# Mutating a minibinder against a putative phage baseplate component

A phenylalanine sits on one strand of the target, a putative phage baseplate component from Escherichia coli. The site around it includes further hydrophobic strand residues, several loops and a leucine-rich N-terminal helix.

Target sequence: MNDLETLLRQTIRVGVVSDIDDGDVTARVTFDDQDNVTSAKLSVIVKNTDKNADYWMPDIGEQVLCIFHPAGPQQGFILGSFYDETQKPPSNTVNKRVIRFNNGTRIEVDRESKFTPC

The starting minibinder has 92 residues and meets this site with two helices.

Starting sequence: SSPREREAARLISEMRRLLSAYQRLRAVLAIVEDIIRHVGNGEHRKLLKEIAAHLKMLIRRAERYMGETIAAAAGNPRLKRKLERMAREGMQ

This is the structural model for those sequences.
Amino acid sequence: MNDLETLLRQTIRVGVVSDIDDGDVTARVTFDDQDNVTSAKLSVIVKNTDKNADYWMPDIGEQVLCIFHPAGPQQGFILGSFYDETQKPPSNTVNKRVIRFNNGTRIEVDRESKFTPC
Amino acid sequence: SSPREREAARLISEMRRLLSAYQRLRAVLAIVEDIIRHVGNGEHRKLLKEIAAHLKMLIRRAERYMGETIAAAAGNPRLKRKLERMAREGMQ
């Protein structure tokens, strides 16, 4: 039982982005539950990477979910970020999809609206 | 509580922890397999497949531990049947 819980904890981890590489679409993540160990560069998962292609980087200081190869923290992926109680999401309804930048720029679609601004 | 009652509570608690880990592992495996179907980079897909294989190994290990927990109740047939029911229902 303890070895299973240990291996699960090492495979699936939450940490804080501590370094980013814009050009590689990778980031390093620091985990404060093990003496503030910092990962190698982890690839950031996006939906498309070829003909249609996505670019979505997390920021330094952002809390992210990671998954690791069994060879340890040198090979893995950032799956995404999630809100906790210290963060305020840009919407409170399932009816909207919102992209907000910290300078106030906003893209929003509301499925209850007949107009879709771009 | 008696030593027998404390051991039964320990085995029930162990089974609950194992089922929680099992269910989490299966949920993460489903996410990884979905990503594999959609990722365009072959090197990323290869690494994700290796991660998926690791998750499957951990799921089999959880199943083995559940069997060992049930076996530890061999001297208590009522408890053994309870643990078997818990495992069967939790693995659906």

All structures here, and all verdicts on whether a mutation strengthens, weakens or maintains binding, are computed rather than measured. Each mutant is made from the parent, the best binder so far, and compared with it.

## V32F, H44F and L48F

What do three new phenylalanines do? The mutant is predicted to bind much more weakly. In the parent, V32 on helix 1 grazes target I67, while H44 and L48 on helix 2 rest against target F77, with H44 also hydrogen-bonding to target S43. The mutant cannot be placed reliably, so crowding by the rings is only a possible explanation.

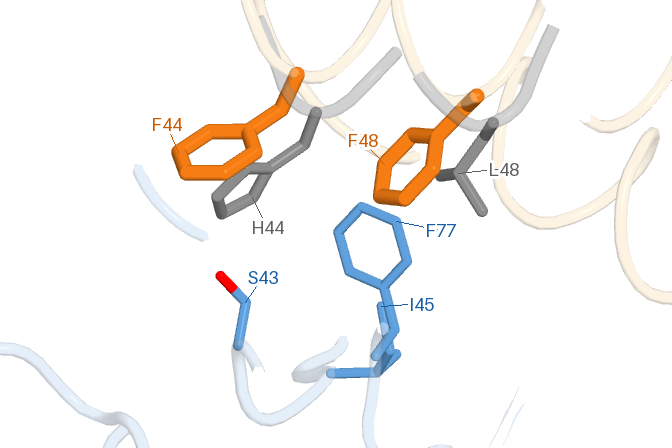
H44F and L48F beside target S43, I45 and F77, with old side chains gray, new ones orange and target residues blue. Throughout, dashed lines are the polar contacts of just the one model drawn; some don't hold up in repeat predictions, and the text doesn't count them.

## R17P, L25N and L58V

How do proline and asparagine in helix 1 fare alongside valine in helix 2? Predicted binding is greatly reduced. The parent's R17 touches target M1 and forms a salt bridge with target E5, its L25 meets target L8, and its L58 meets target L4 and L7. No dependable complex emerges. Proline may disrupt the helix, while the other mutations may remove hydrophobic contact.

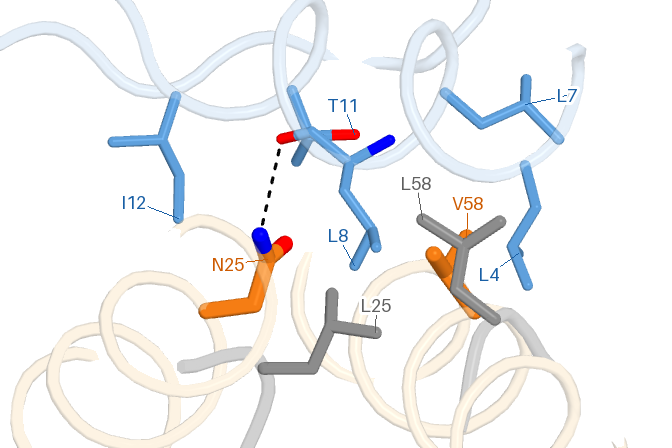
L58V and L25N with target L4, L7, L8, T11 and I12.

## I35L, L48F and L58I

Can hydrophobic residues on both helices be traded for others? This mutant is predicted to bind more weakly. In the parent, I35 lies against target I45, L48 against target F77, and L58 against target L4 and L7. The new contacts are uncertain, but the result suggests that shape matters as well as hydrophobicity.

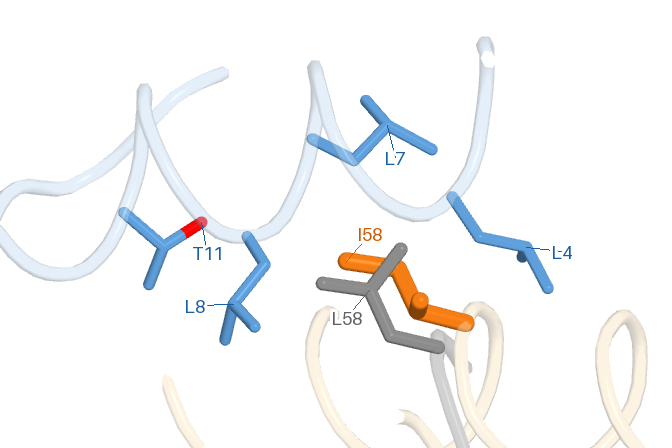
L58I with target L4, L7, L8 and T11.

## L47I

Does moving a side-chain branch on helix 2 matter? Predicted binding improves, and this mutant becomes the parent. Leucine touches target H69 and F77, whereas isoleucine keeps only F77. The contacts do not explain the gain.

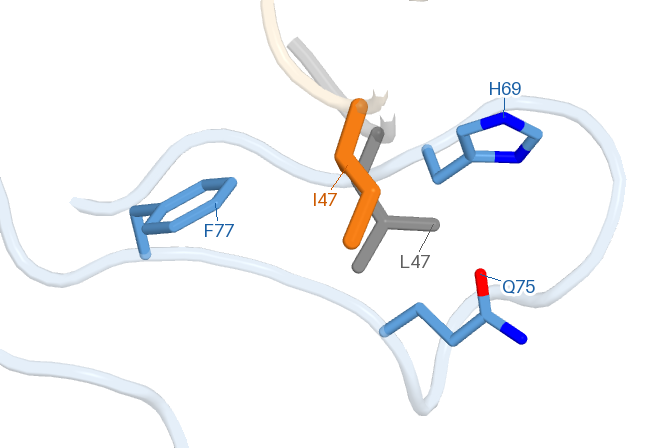
L47I with target H69, Q75 and F77.

## I35A

What follows from trimming a helix 1 isoleucine to alanine? The mutant is predicted to bind more tightly, and I35A is carried forward. Alanine scarcely reaches target I45, which isoleucine pressed against. Elsewhere, however, binder I31 now meets target L79, binder D34 forms a salt bridge with target K47, and binder H54 settles against target T11. The smaller side chain may let the helices seat better.

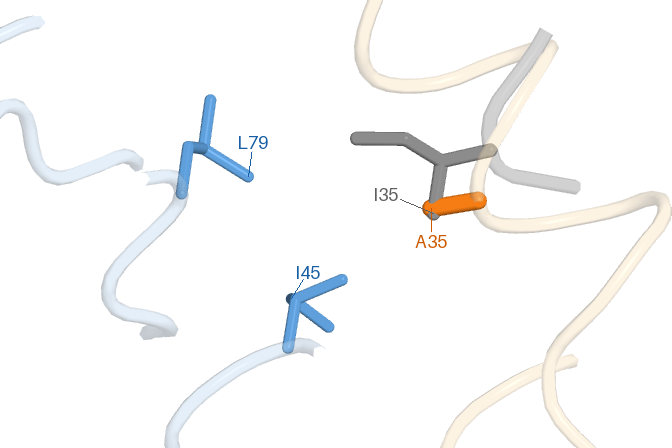
I35A with target I45 and L79.

## E50R

What happens when a charge on helix 2 is reversed? Predicted binding is reduced. Both glutamate and arginine touch and hydrogen-bond to target H69, so the contacts leave the loss unexplained. An acidic partner may simply suit the histidine's surroundings better.

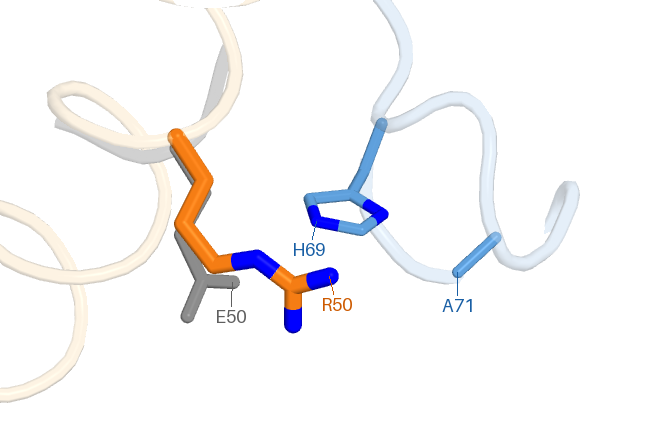
E50R with target H69 and A71.

## E14L, V32P and N41S

How does the binder respond to leucine and proline in helix 1, plus serine in the following loop? It is predicted to bind far more weakly. Binder positions 14 and 32 go from marginal to fuller contact with target M1 and I67, respectively, while position 41 loses its faint touch on target T49. Binder D34 also loses its salt bridge to target K47. Helix distortion by proline is plausible, though no mutation is tested alone.

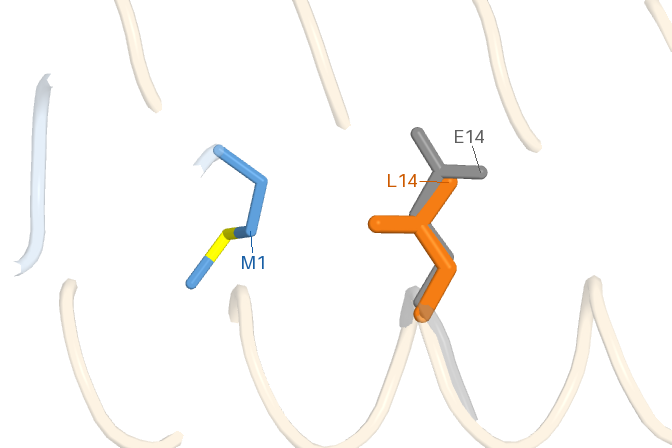
E14L beside target M1, with the old binder overlaid on the new pose.

## L58F

What does an aromatic ring do at this helix 2 position? It reduces predicted binding. Phenylalanine meets target L4 and L7 as leucine does, and binder R61 gains contact with target L4. However, binder I31 leaves target L79, binder D34 parts from target K47, and the backbone hydrogen bond from binder G40 to target T49 disappears. The bulkier ring may lever those parts away.

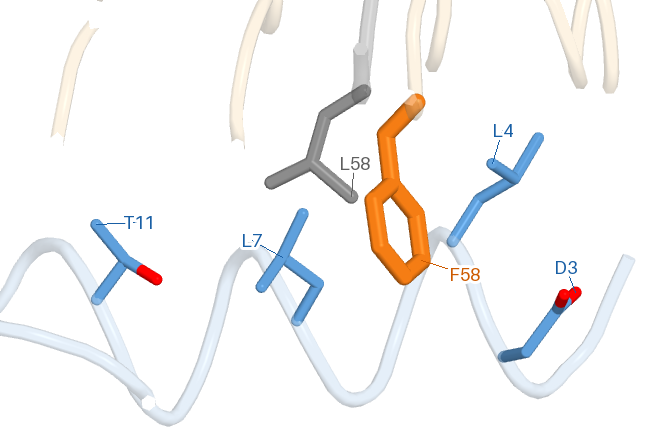
L58F with target D3, L4, L7 and T11.

## L48E

What if a helix 2 leucine becomes glutamate? Predicted binding falls sharply. The side chain still lies against target F77, and binder V28 even gains contact with target I67. The likely cost is burying a charge on a hydrophobic surface, where little compensates for the water it sheds.

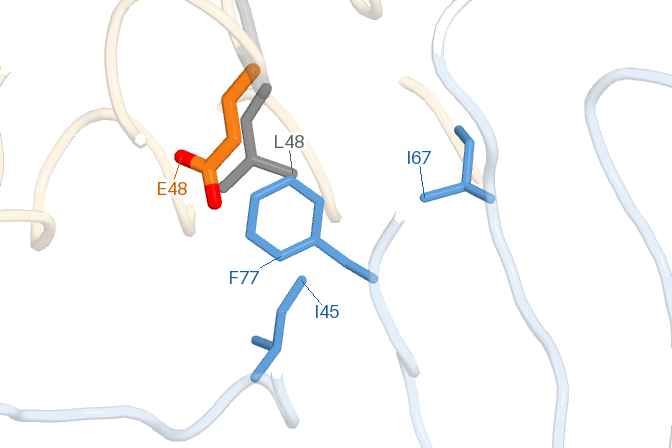
L48E with target I45, I67 and F77.

## H38Y

How does tyrosine compare with histidine near the end of helix 1? The mutant is predicted to bind more weakly. Either ring rests against target K47, but with tyrosine, binder G40 loses its backbone hydrogen bond to target T49. The larger ring may displace the adjoining loop.

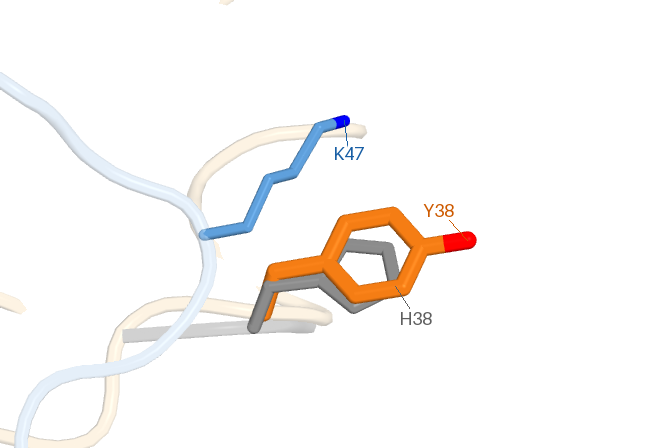
H38Y with target K47.

## H38F, L58Y and Y65I

What comes of redistributing aromatic rings across the two helices? Predicted binding is much reduced. In the parent, H38 meets target K47, L58 meets target L4 and L7, and Y65 covers target M1, D3 and L4, hydrogen-bonding to D3. The mutant's placement is unresolved. Isoleucine cannot make a side-chain hydrogen bond, and larger rings at 38 and 58 each fare poorly in earlier mutants, so all three mutations may contribute.

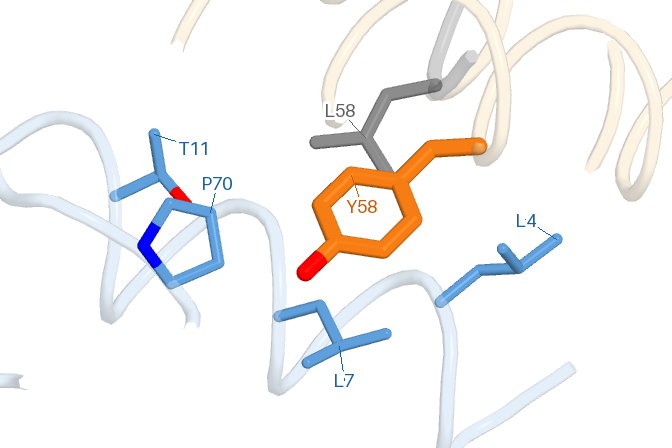
L58Y with target L4, L7, T11 and P70.

## H54Y

And what of exchanging histidine for tyrosine on helix 2? Predicted binding is essentially unchanged, so the parent stays. Tyrosine keeps contact with target T11 and P70 but drops the hydrogen bond to T11, while binder R17 gains one to target N2. These changes may offset each other.

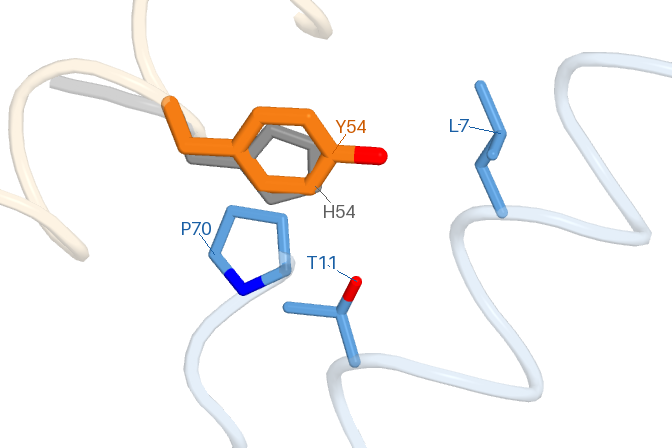
H54Y with target L7, T11 and P70.

## V32M

Does a longer, flexible side chain on helix 1 make a difference? The mutant is predicted to bind about as tightly as the parent, and valine is retained. Valine only brushes target I67, whereas methionine lies against both I67 and L79. Added contact alone does not ensure a gain.

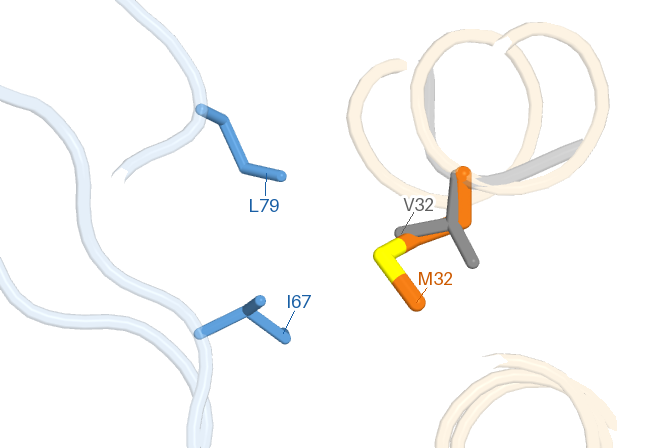
V32M with target I67 and L79.

## E14D, A21M and R61M

What do a shorter acid and two methionines bring? Predicted binding is improved, and all three mutations pass into the parent. On helix 1, D14 sits against target M1, which glutamate only skimmed, and M21 spans target M1, L4, E5 and L8, where alanine hardly reached L4 and L8. On helix 2, M61 trades arginine's salt bridge with target D3 for contact with target L4 and L7.

Binder Y65 also gains a hydrogen bond to the backbone of target M1, while binder R17 loses contact with that residue. Fuller hydrophobic coverage of the target's helix may explain the improvement, but no single mutation can be credited.

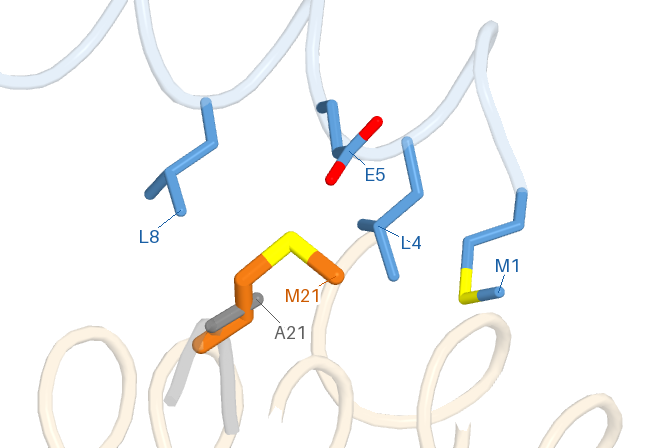
A21M with target M1, L4, E5 and L8.

## R24V

What is the effect of replacing a helix 1 arginine with valine? Predicted binding stays about level, and arginine is kept. Both side chains only graze target L8 and I12, which suggests a peripheral position.

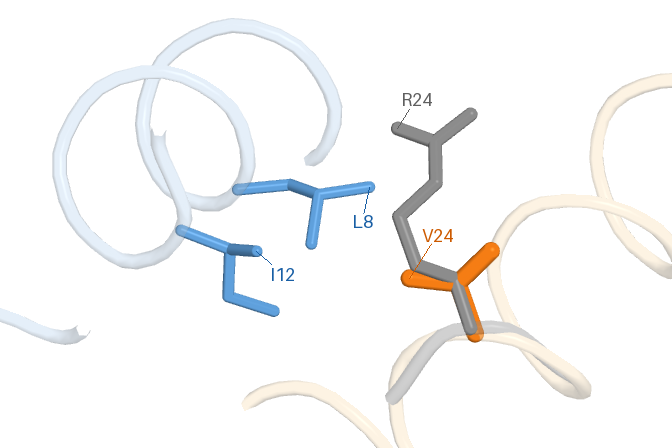
R24V with target L8 and I12.

## I47L

What happens if leucine returns to this spot on helix 2? Predicted binding is little changed, so isoleucine remains. Both touch target F77, and leucine does not regain its earlier contact with target H69. Isoleucine's earlier advantage may therefore depend on the rest of the binder.

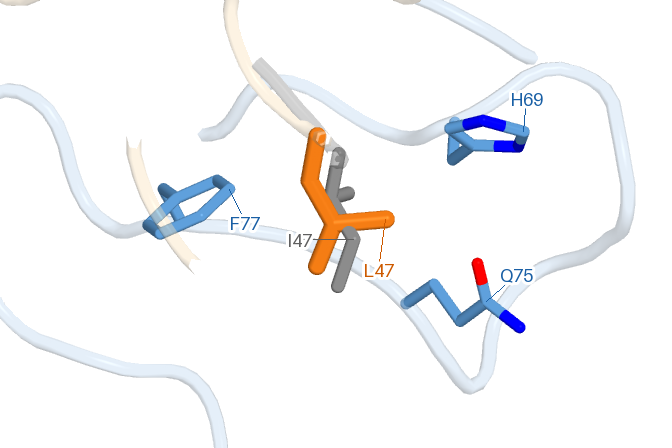
I47L with target H69, Q75 and F77.

## The resulting design

The best design carries E14D, A21M, I35A, L47I and R61M. It is predicted to bind much more tightly than the starting binder, and its interface is modelled with confidence.

Final sequence: SSPREREAARLISDMRRLLSMYQRLRAVLAIVEDAIRHVGNGEHRKILKEIAAHLKMLIRMAERYMGETIAAAAGNPRLKRKLERMAREGMQ

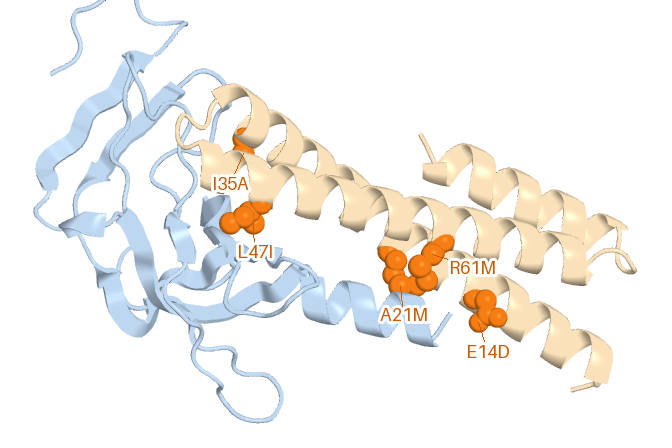
The whole final complex, with the target pale blue, the binder pale orange and side chains that differ from the start as orange spheres.

## What this target wants from a binder

The predictions favor aliphatic side chains over two hydrophobic patches. On the target's strands, binder I47, L48 and I51 gather around target F77, supported by binder V28, I31 and L55 against target I12, L79 and I67. Along the target's N-terminal segment, binder L18, M21, L25, L58 and M61 cover target M1, L4, L7 and L8, with binder Y65 adding a ring and hydrogen bonds.

Polar partners complete the modelled interface. Binder R17 and D34 form salt bridges with target E5 and K47, while binder H44, E50 and the G40 backbone hydrogen-bond to target S43, H69 and T49, respectively.

In the binder, the predictions prefer alanine to isoleucine at 35, and they tolerate valine at 24, methionine at 32, tyrosine at 54 and, in the final setting, leucine at 47. They argue strongly against glutamate at 48, and also against arginine at 50 and larger rings at 38 or 58. Prolines in helix 1 and several added phenylalanines look best avoided too, although that evidence comes only from combined mutations.